# Design review: a minibinder against a bacterial ParE-like toxin

The target is a bacterial protein containing a ParE-like toxin domain. Its binding site combines a largely nonpolar patch of strand residues with neighboring helices and loops that carry several charged side chains.

Target sequence: MNYRLRSYTLPSFWDAYRRLPERVKQQARESYEYFLSDPRHPSLDFKRVGQRRPVYSVRVNIDYRALGVLDSGEIVWFWIGPHDEYDRLLRRN

Starting binder, 90 residues: MSKEEYFEKKFNEVFPKVEKEIKEFLRNIIKERNVKLTKKAIIKLMIEADKEAKKLLKKYLGDDEDVIMFILPSVMNAIHNFLEEAKKKQ

At the start, binder helix 2 runs past target Y8, L10, P11 and S12. Helix 3 extends from target R19 across W79 and F78 toward R53 and D71, and helix 1 meets target R92.

All structures and outcomes here come from comparing predicted interfaces, with nothing measured experimentally. Each mutant is made from, and judged against, the best design so far, called the baseline.

## K54H

K54H, in binder helix 2, ranks lower than the starting design. The lysine forms a salt bridge with target D15, whereas the mutant cannot be placed reliably on the target. Histidine is shorter and mostly uncharged at neutral pH, so loss of that ion pair is a plausible cause.

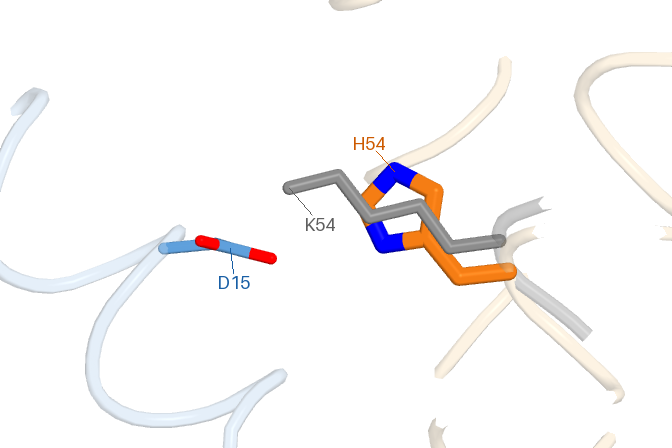
Binder K54H beside target D15, with the old side chain in gray, the new one in orange and the target in blue. In every panel, a dashed line is a polar contact in that particular model; some don't hold up in repeat predictions, and the text doesn't count them.

## E4A/D66E

E4A/D66E is a poorer predicted binder. In the baseline, binder E4 in helix 1 only grazes target R88, while D66 in helix 3 pairs with target R19. The mutant's binding position is uncertain. Removing one acid or lengthening the other could disturb these arginine contacts, but the effects cannot be separated.

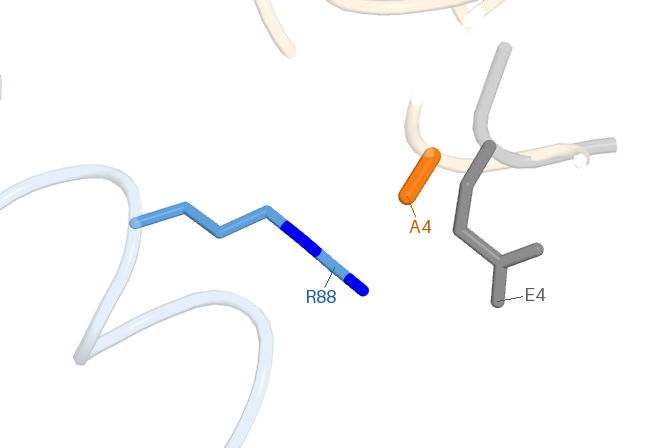
Binder E4A near target R88.

## D50I/N77A

The calculation strongly disfavors D50I/N77A. Binder D50, in helix 2, rests against target P11 and S12 and hydrogen-bonds to both the backbone and side chain of S12. Binder N77, in helix 3, touches target F78 and hydrogen-bonds to N93. Neither new side chain can make such bonds, and no dependable complex emerges. Either mutation could be responsible.

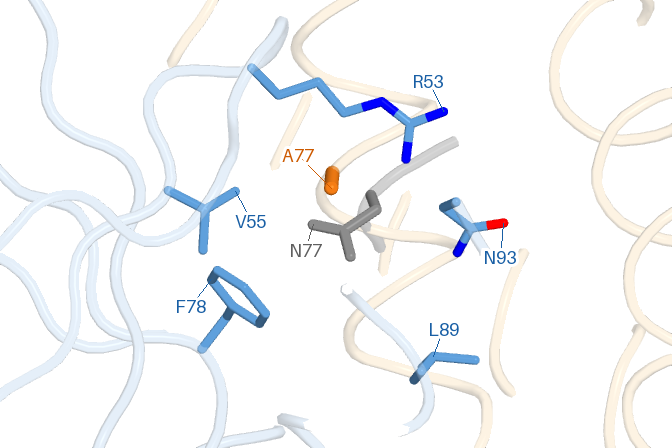
Binder N77A among target R53, V55, F78, L89 and N93.

## I43V

I43V ranks about level with the baseline and is not kept. The isoleucine in binder helix 2 lies against target Y8 and V76, while valine, one carbon smaller, retains only Y8. The extra reach appears to matter little.

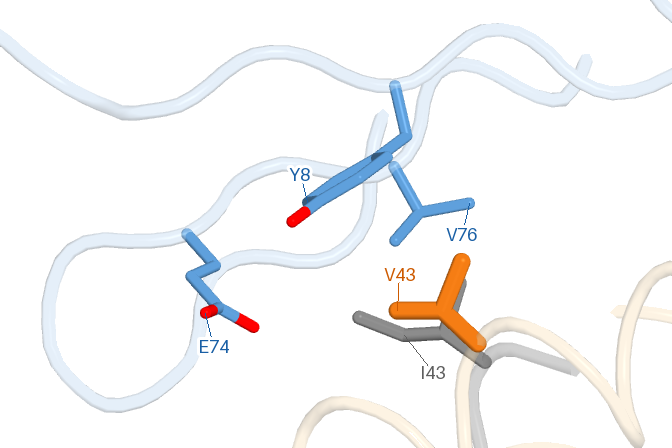
Binder I43V with target Y8, E74 and V76.

## I47V/N81V

Predicted binding is essentially unchanged by I47V/N81V, so the starting design remains the baseline. Binder position 47 in helix 2 still touches target P11, and position 81 in helix 3 still touches target R53. Valine seems to preserve both contacts without adding anything useful.

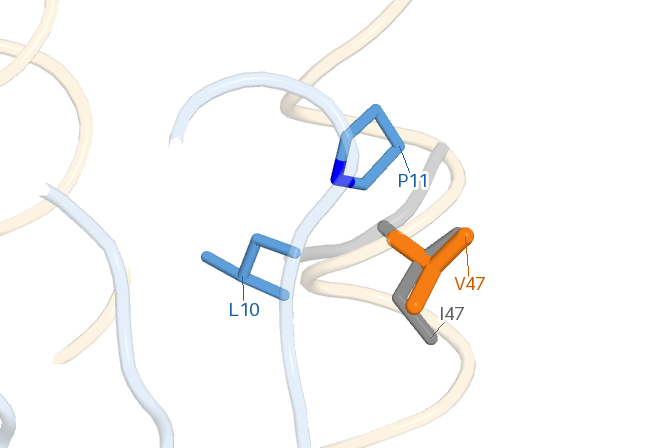
Binder I47V next to target L10 and P11.

## M76V

With M76V, the modelled interface improves greatly, and this mutant becomes the baseline. The methionine in binder helix 3 only brushes target L10 and S12, but valine sits against target L10 and F78. Binder D50 also gains contact with target L10. A compact, branched side chain probably fits this hydrophobic patch better than a long, flexible one, and may let the neighboring helix settle closer.

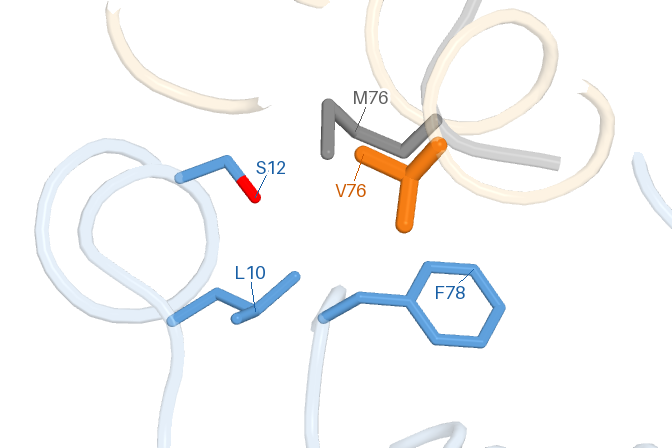
Binder M76V with target L10, S12 and F78.

## E8L/D66N

E8L/D66N ranks far below the new baseline. Binder E8 in helix 1 forms a salt bridge with target R92, whereas leucine makes no lasting contact. At binder position 66, the salt bridge to target R19 becomes a hydrogen bond, and elsewhere binder N77 loses its bond to target N93. Removing two acids that face arginines probably explains the decline, though the share of each is unknown.

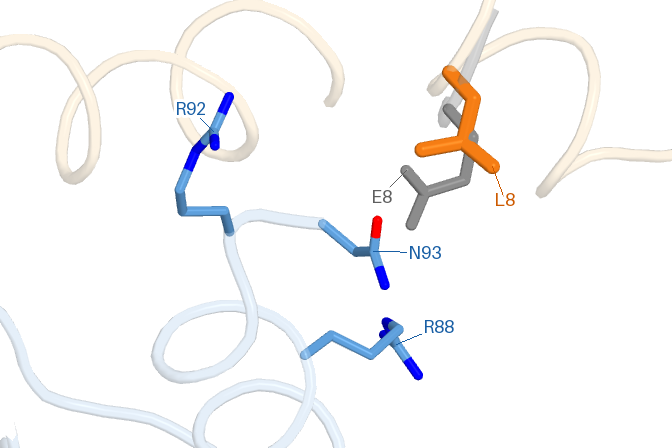
Binder E8L near target R88, R92 and N93.

## E84L

E84L makes no appreciable difference to the ranking, and the baseline stands. Binder E84, in helix 3, lies close to the similarly charged target D71. Leucine removes that potential repulsion but hardly reaches the aspartate. Binder K39 gains a hydrogen bond to the backbone of target S72 and a contact with E74, without evident benefit.

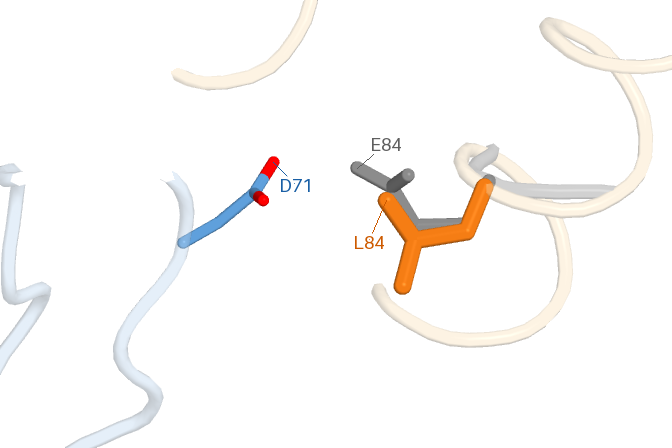
Binder E84L beside target D71.

## D50E/N77D

Predicted binding is much weaker for D50E/N77D. The mutant has no well-defined position on the target. Glutamate lengthens the side chain that bonds to target S12, while aspartate puts a charge where binder N77 meets target F78 and N93. Either altered geometry or a charge beside an aromatic ring could be costly.

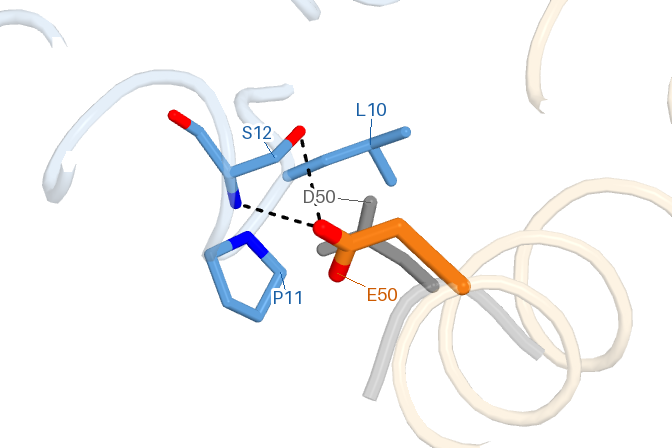
Binder D50E with target L10, P11 and S12.

## D50N

D50N alone is a far poorer predicted binder. The baseline aspartate touches target L10, P11 and S12 and hydrogen-bonds to the serine, but the asparagine mutant yields no trustworthy complex. Because the two side chains are almost the same size, the result points to the carboxylate itself. Both of its oxygens accept hydrogen bonds, which suits a backbone NH and a hydroxyl at the start of a target helix.

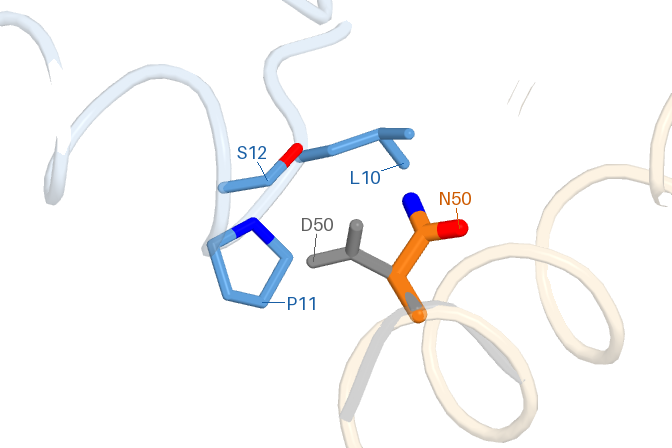
Binder D50N, laid onto the baseline pose, with target L10, P11 and S12.

## D50Y/N77D

D50Y/N77D is heavily disfavored by the calculation. Its placement is too uncertain to assign new contacts. Tyrosine replaces the small acid at target S12 with a bulky ring, and aspartate again introduces charge near target F78. Given D50N, losing the carboxylate at binder position 50 could be enough, so little can be concluded about N77D.

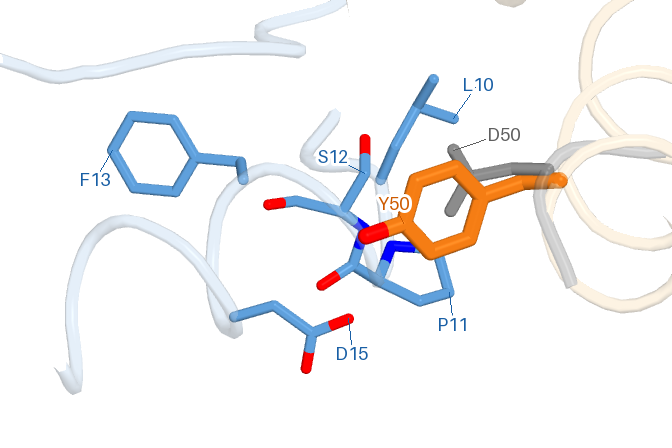
Binder D50Y, superimposed on the baseline pose, with target L10, P11, S12, F13 and D15.

## D50F/S74Q

D50F/S74Q also ranks far lower. Phenylalanine cannot reproduce the aspartate's hydrogen bonds to target S12, and the prediction settles on no reliable arrangement. Binder S74, in helix 3, has only marginal contact with target L89, R92 and N93 in the baseline. D50F is the likelier cause, although the larger glutamine may contribute.

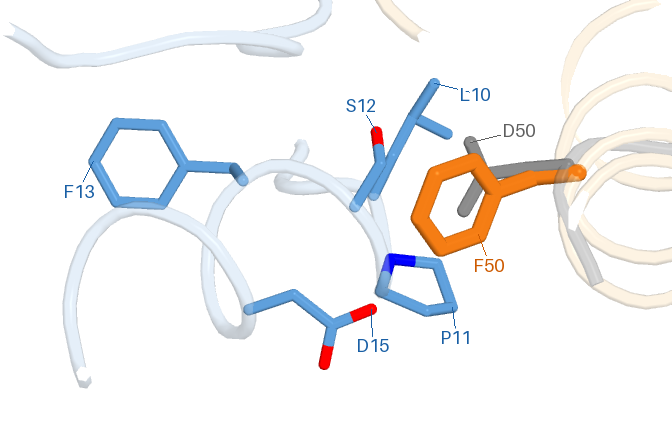
Binder D50F, placed on the baseline pose, with target L10, P11, S12, F13 and D15.

## E4F

The modelled interface deteriorates sharply with E4F. The glutamate in binder helix 1 only skims target R88, while phenylalanine lies against it, and binder I43 loses contact with target E74. These contacts do not explain so large a drop. One possibility is that the acid helps through longer-range attraction to this arginine-rich target helix.

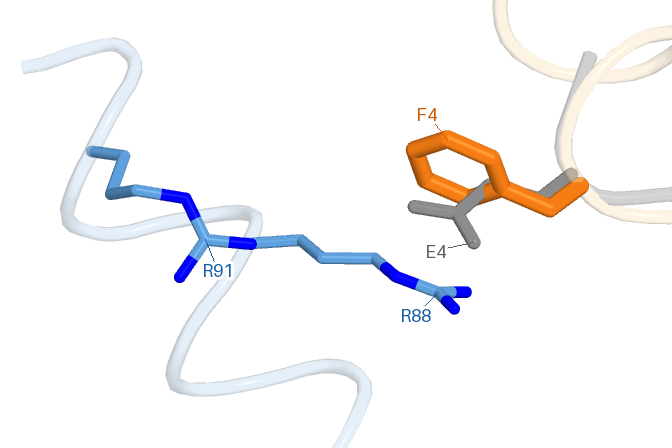
Binder E4F near target R88 and R91.

## I43T

I43T gives weaker predicted binding. In this baseline, binder I43 touches target Y8 and E74. Threonine keeps the Y8 contact and makes a hydrogen bond to E74. Since the similarly sized valine is tolerated in the starting design, polarity is a likelier problem than size: the new bond may not repay the loss of nonpolar surface beside the tyrosine.

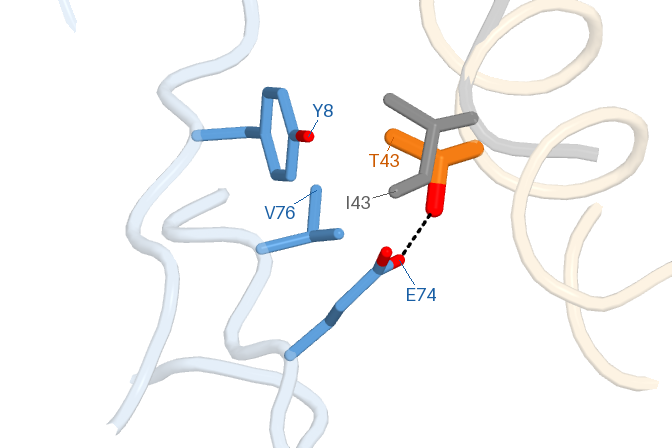
Binder I43T with target Y8, E74 and V76.

## D50Q

D50Q ranks far below the baseline. No convincing complex is predicted once glutamine replaces the aspartate at target L10, P11 and S12. Glutamine can form hydrogen bonds, but it is neutral and longer. Together with D50N, this suggests that an amide cannot stand in for the acid.

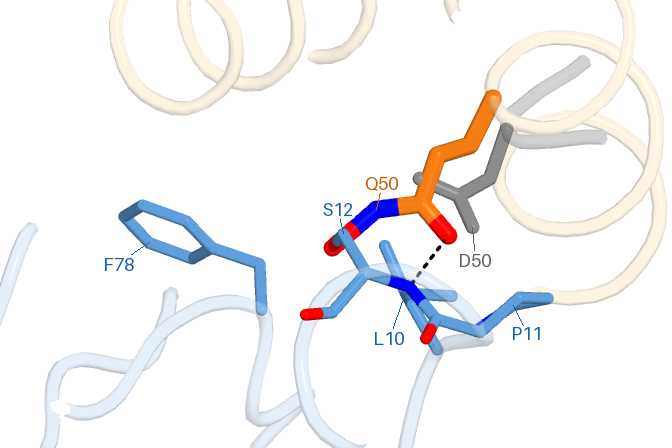
Binder D50Q with target L10, P11, S12 and F78.

## N12Q

The calculation is indifferent to N12Q, which is not carried forward. Neither amide at this position in binder helix 1 holds a consistent contact with the target. A hydrogen bond appears between binder N77 and target R53, but the ranking stays about the same.

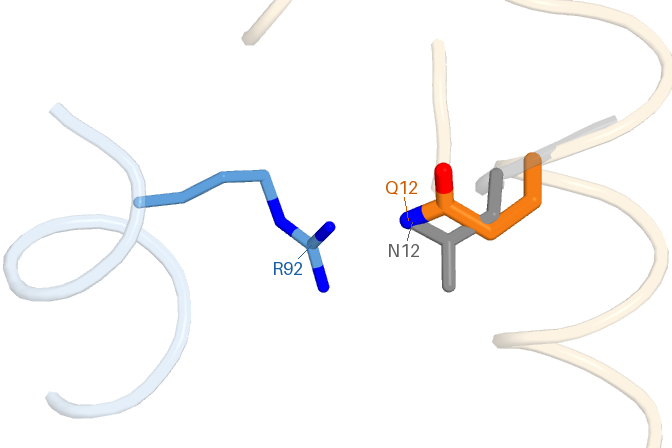
Binder N12Q near target R92.

## F7E/E84L

F7E/E84L is a better predicted binder, and both mutations join M76V in the baseline. Binder F7, in helix 1, has no persistent target contact, whereas glutamate forms a salt bridge with target R88. Binder L84 again removes an acid near target D71 while scarcely touching it. Because E84L alone is neutral on the same baseline, the new salt bridge probably supplies the gain, though the two mutations may cooperate.

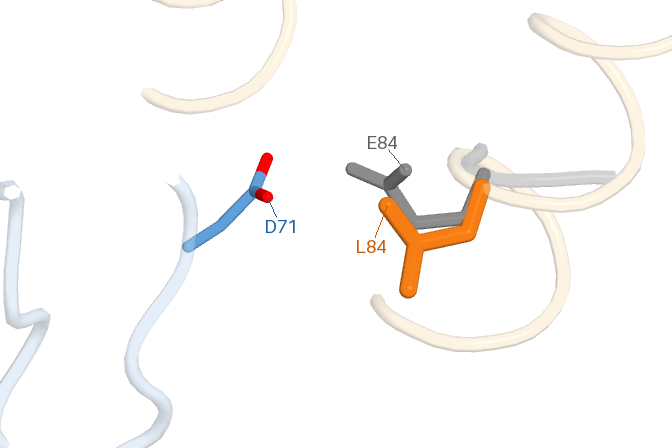
Binder E84L, from the F7E/E84L mutant, beside target D71.

## D50E/E65I

D50E/E65I is strongly disfavored. Binder E50 keeps the contacts with target L10, P11 and S12, including the hydrogen bonds, and position 65 in helix 3 only brushes target R19 before and after.

Elsewhere, binder K39, I43 and K51 lose contact with target S72, E74 and P11, respectively. Binder E4 gains a salt bridge to target R88, and binder H80 reaches target V76. The longer acid may keep its bonds by displacing helix 2, but an effect of E65I cannot be excluded.

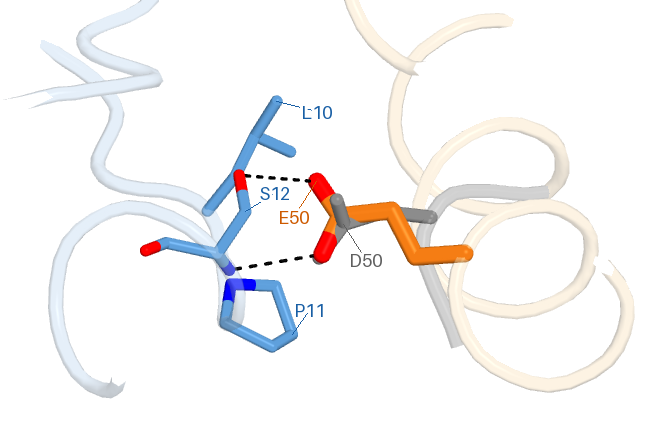
Binder D50E, from the D50E/E65I mutant, with target L10, P11 and S12.

## N77I/N81D

N77I/N81D ranks higher and becomes the baseline. Just before this change, binder N77 touches only target F78, whereas isoleucine reaches target R53, V55, F78 and N93. One turn along helix 3, binder D81 turns a simple contact with target R53 into a salt bridge.

Binder N12 also gains a hydrogen bond to target R92, and binder L84 settles against target D71, while binder I43 and K54 lose close packing with target E74 and D15. Broader nonpolar contact and charge pairing are both plausible benefits, but neither mutation is tested alone.

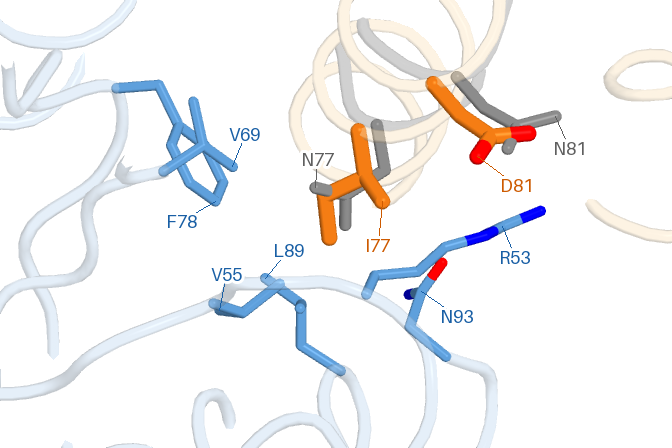
Binder N77I/N81D with target R53, V55, V69, F78, L89 and N93.

## F7E/M76V/N77I/N81D/E84L

The best design overall carries F7E/M76V/N77I/N81D/E84L. It ranks far above the start, and its interface is predicted with confidence.

Final sequence: MSKEEYEEKKFNEVFPKVEKEIKEFLRNIIKERNVKLTKKAIIKLMIEADKEAKKLLKKYLGDDEDVIMFILPSVVIAIHDFLLEAKKKQ

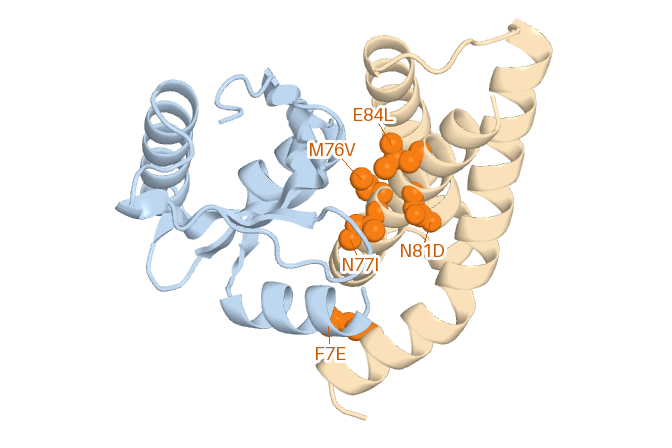
The final complex, with the target in pale blue, the binder in pale orange and side chains that differ from the start as orange spheres.

## What this target wants from a binder

The predictions most consistently favor aspartate at binder position 50, hydrogen-bonded to the backbone and side chain of target S12. Either neutral amide alone ranks far lower, as does every double mutant with glutamate, isoleucine or an aromatic residue there.

Over the target's strands, they favor branched, nonpolar side chains. The clearest case is binder V76 against target L10 and F78. Isoleucine or valine serves at binder position 43 beside target Y8, and binder I77 against target V55 and F78 is favored in combination with D81.

Around this center, they favor complementary charge. Binder E7 and E8 face target R88 and R92, binder D66 pairs with target R19, binder D81 with target R53, and binder K54 with target D15. Support for these acids comes from double mutants, so their individual weights are uncertain.

The calculations argue against replacing binder D50, returning to methionine at 76, or placing threonine at 43, histidine at 54 or phenylalanine at 4. They also disfavor removing the acids at binder positions 8 and 66 together. An added contact or hydrogen bond does not by itself mean stronger predicted binding, especially when it costs a well-placed charge or nonpolar surface.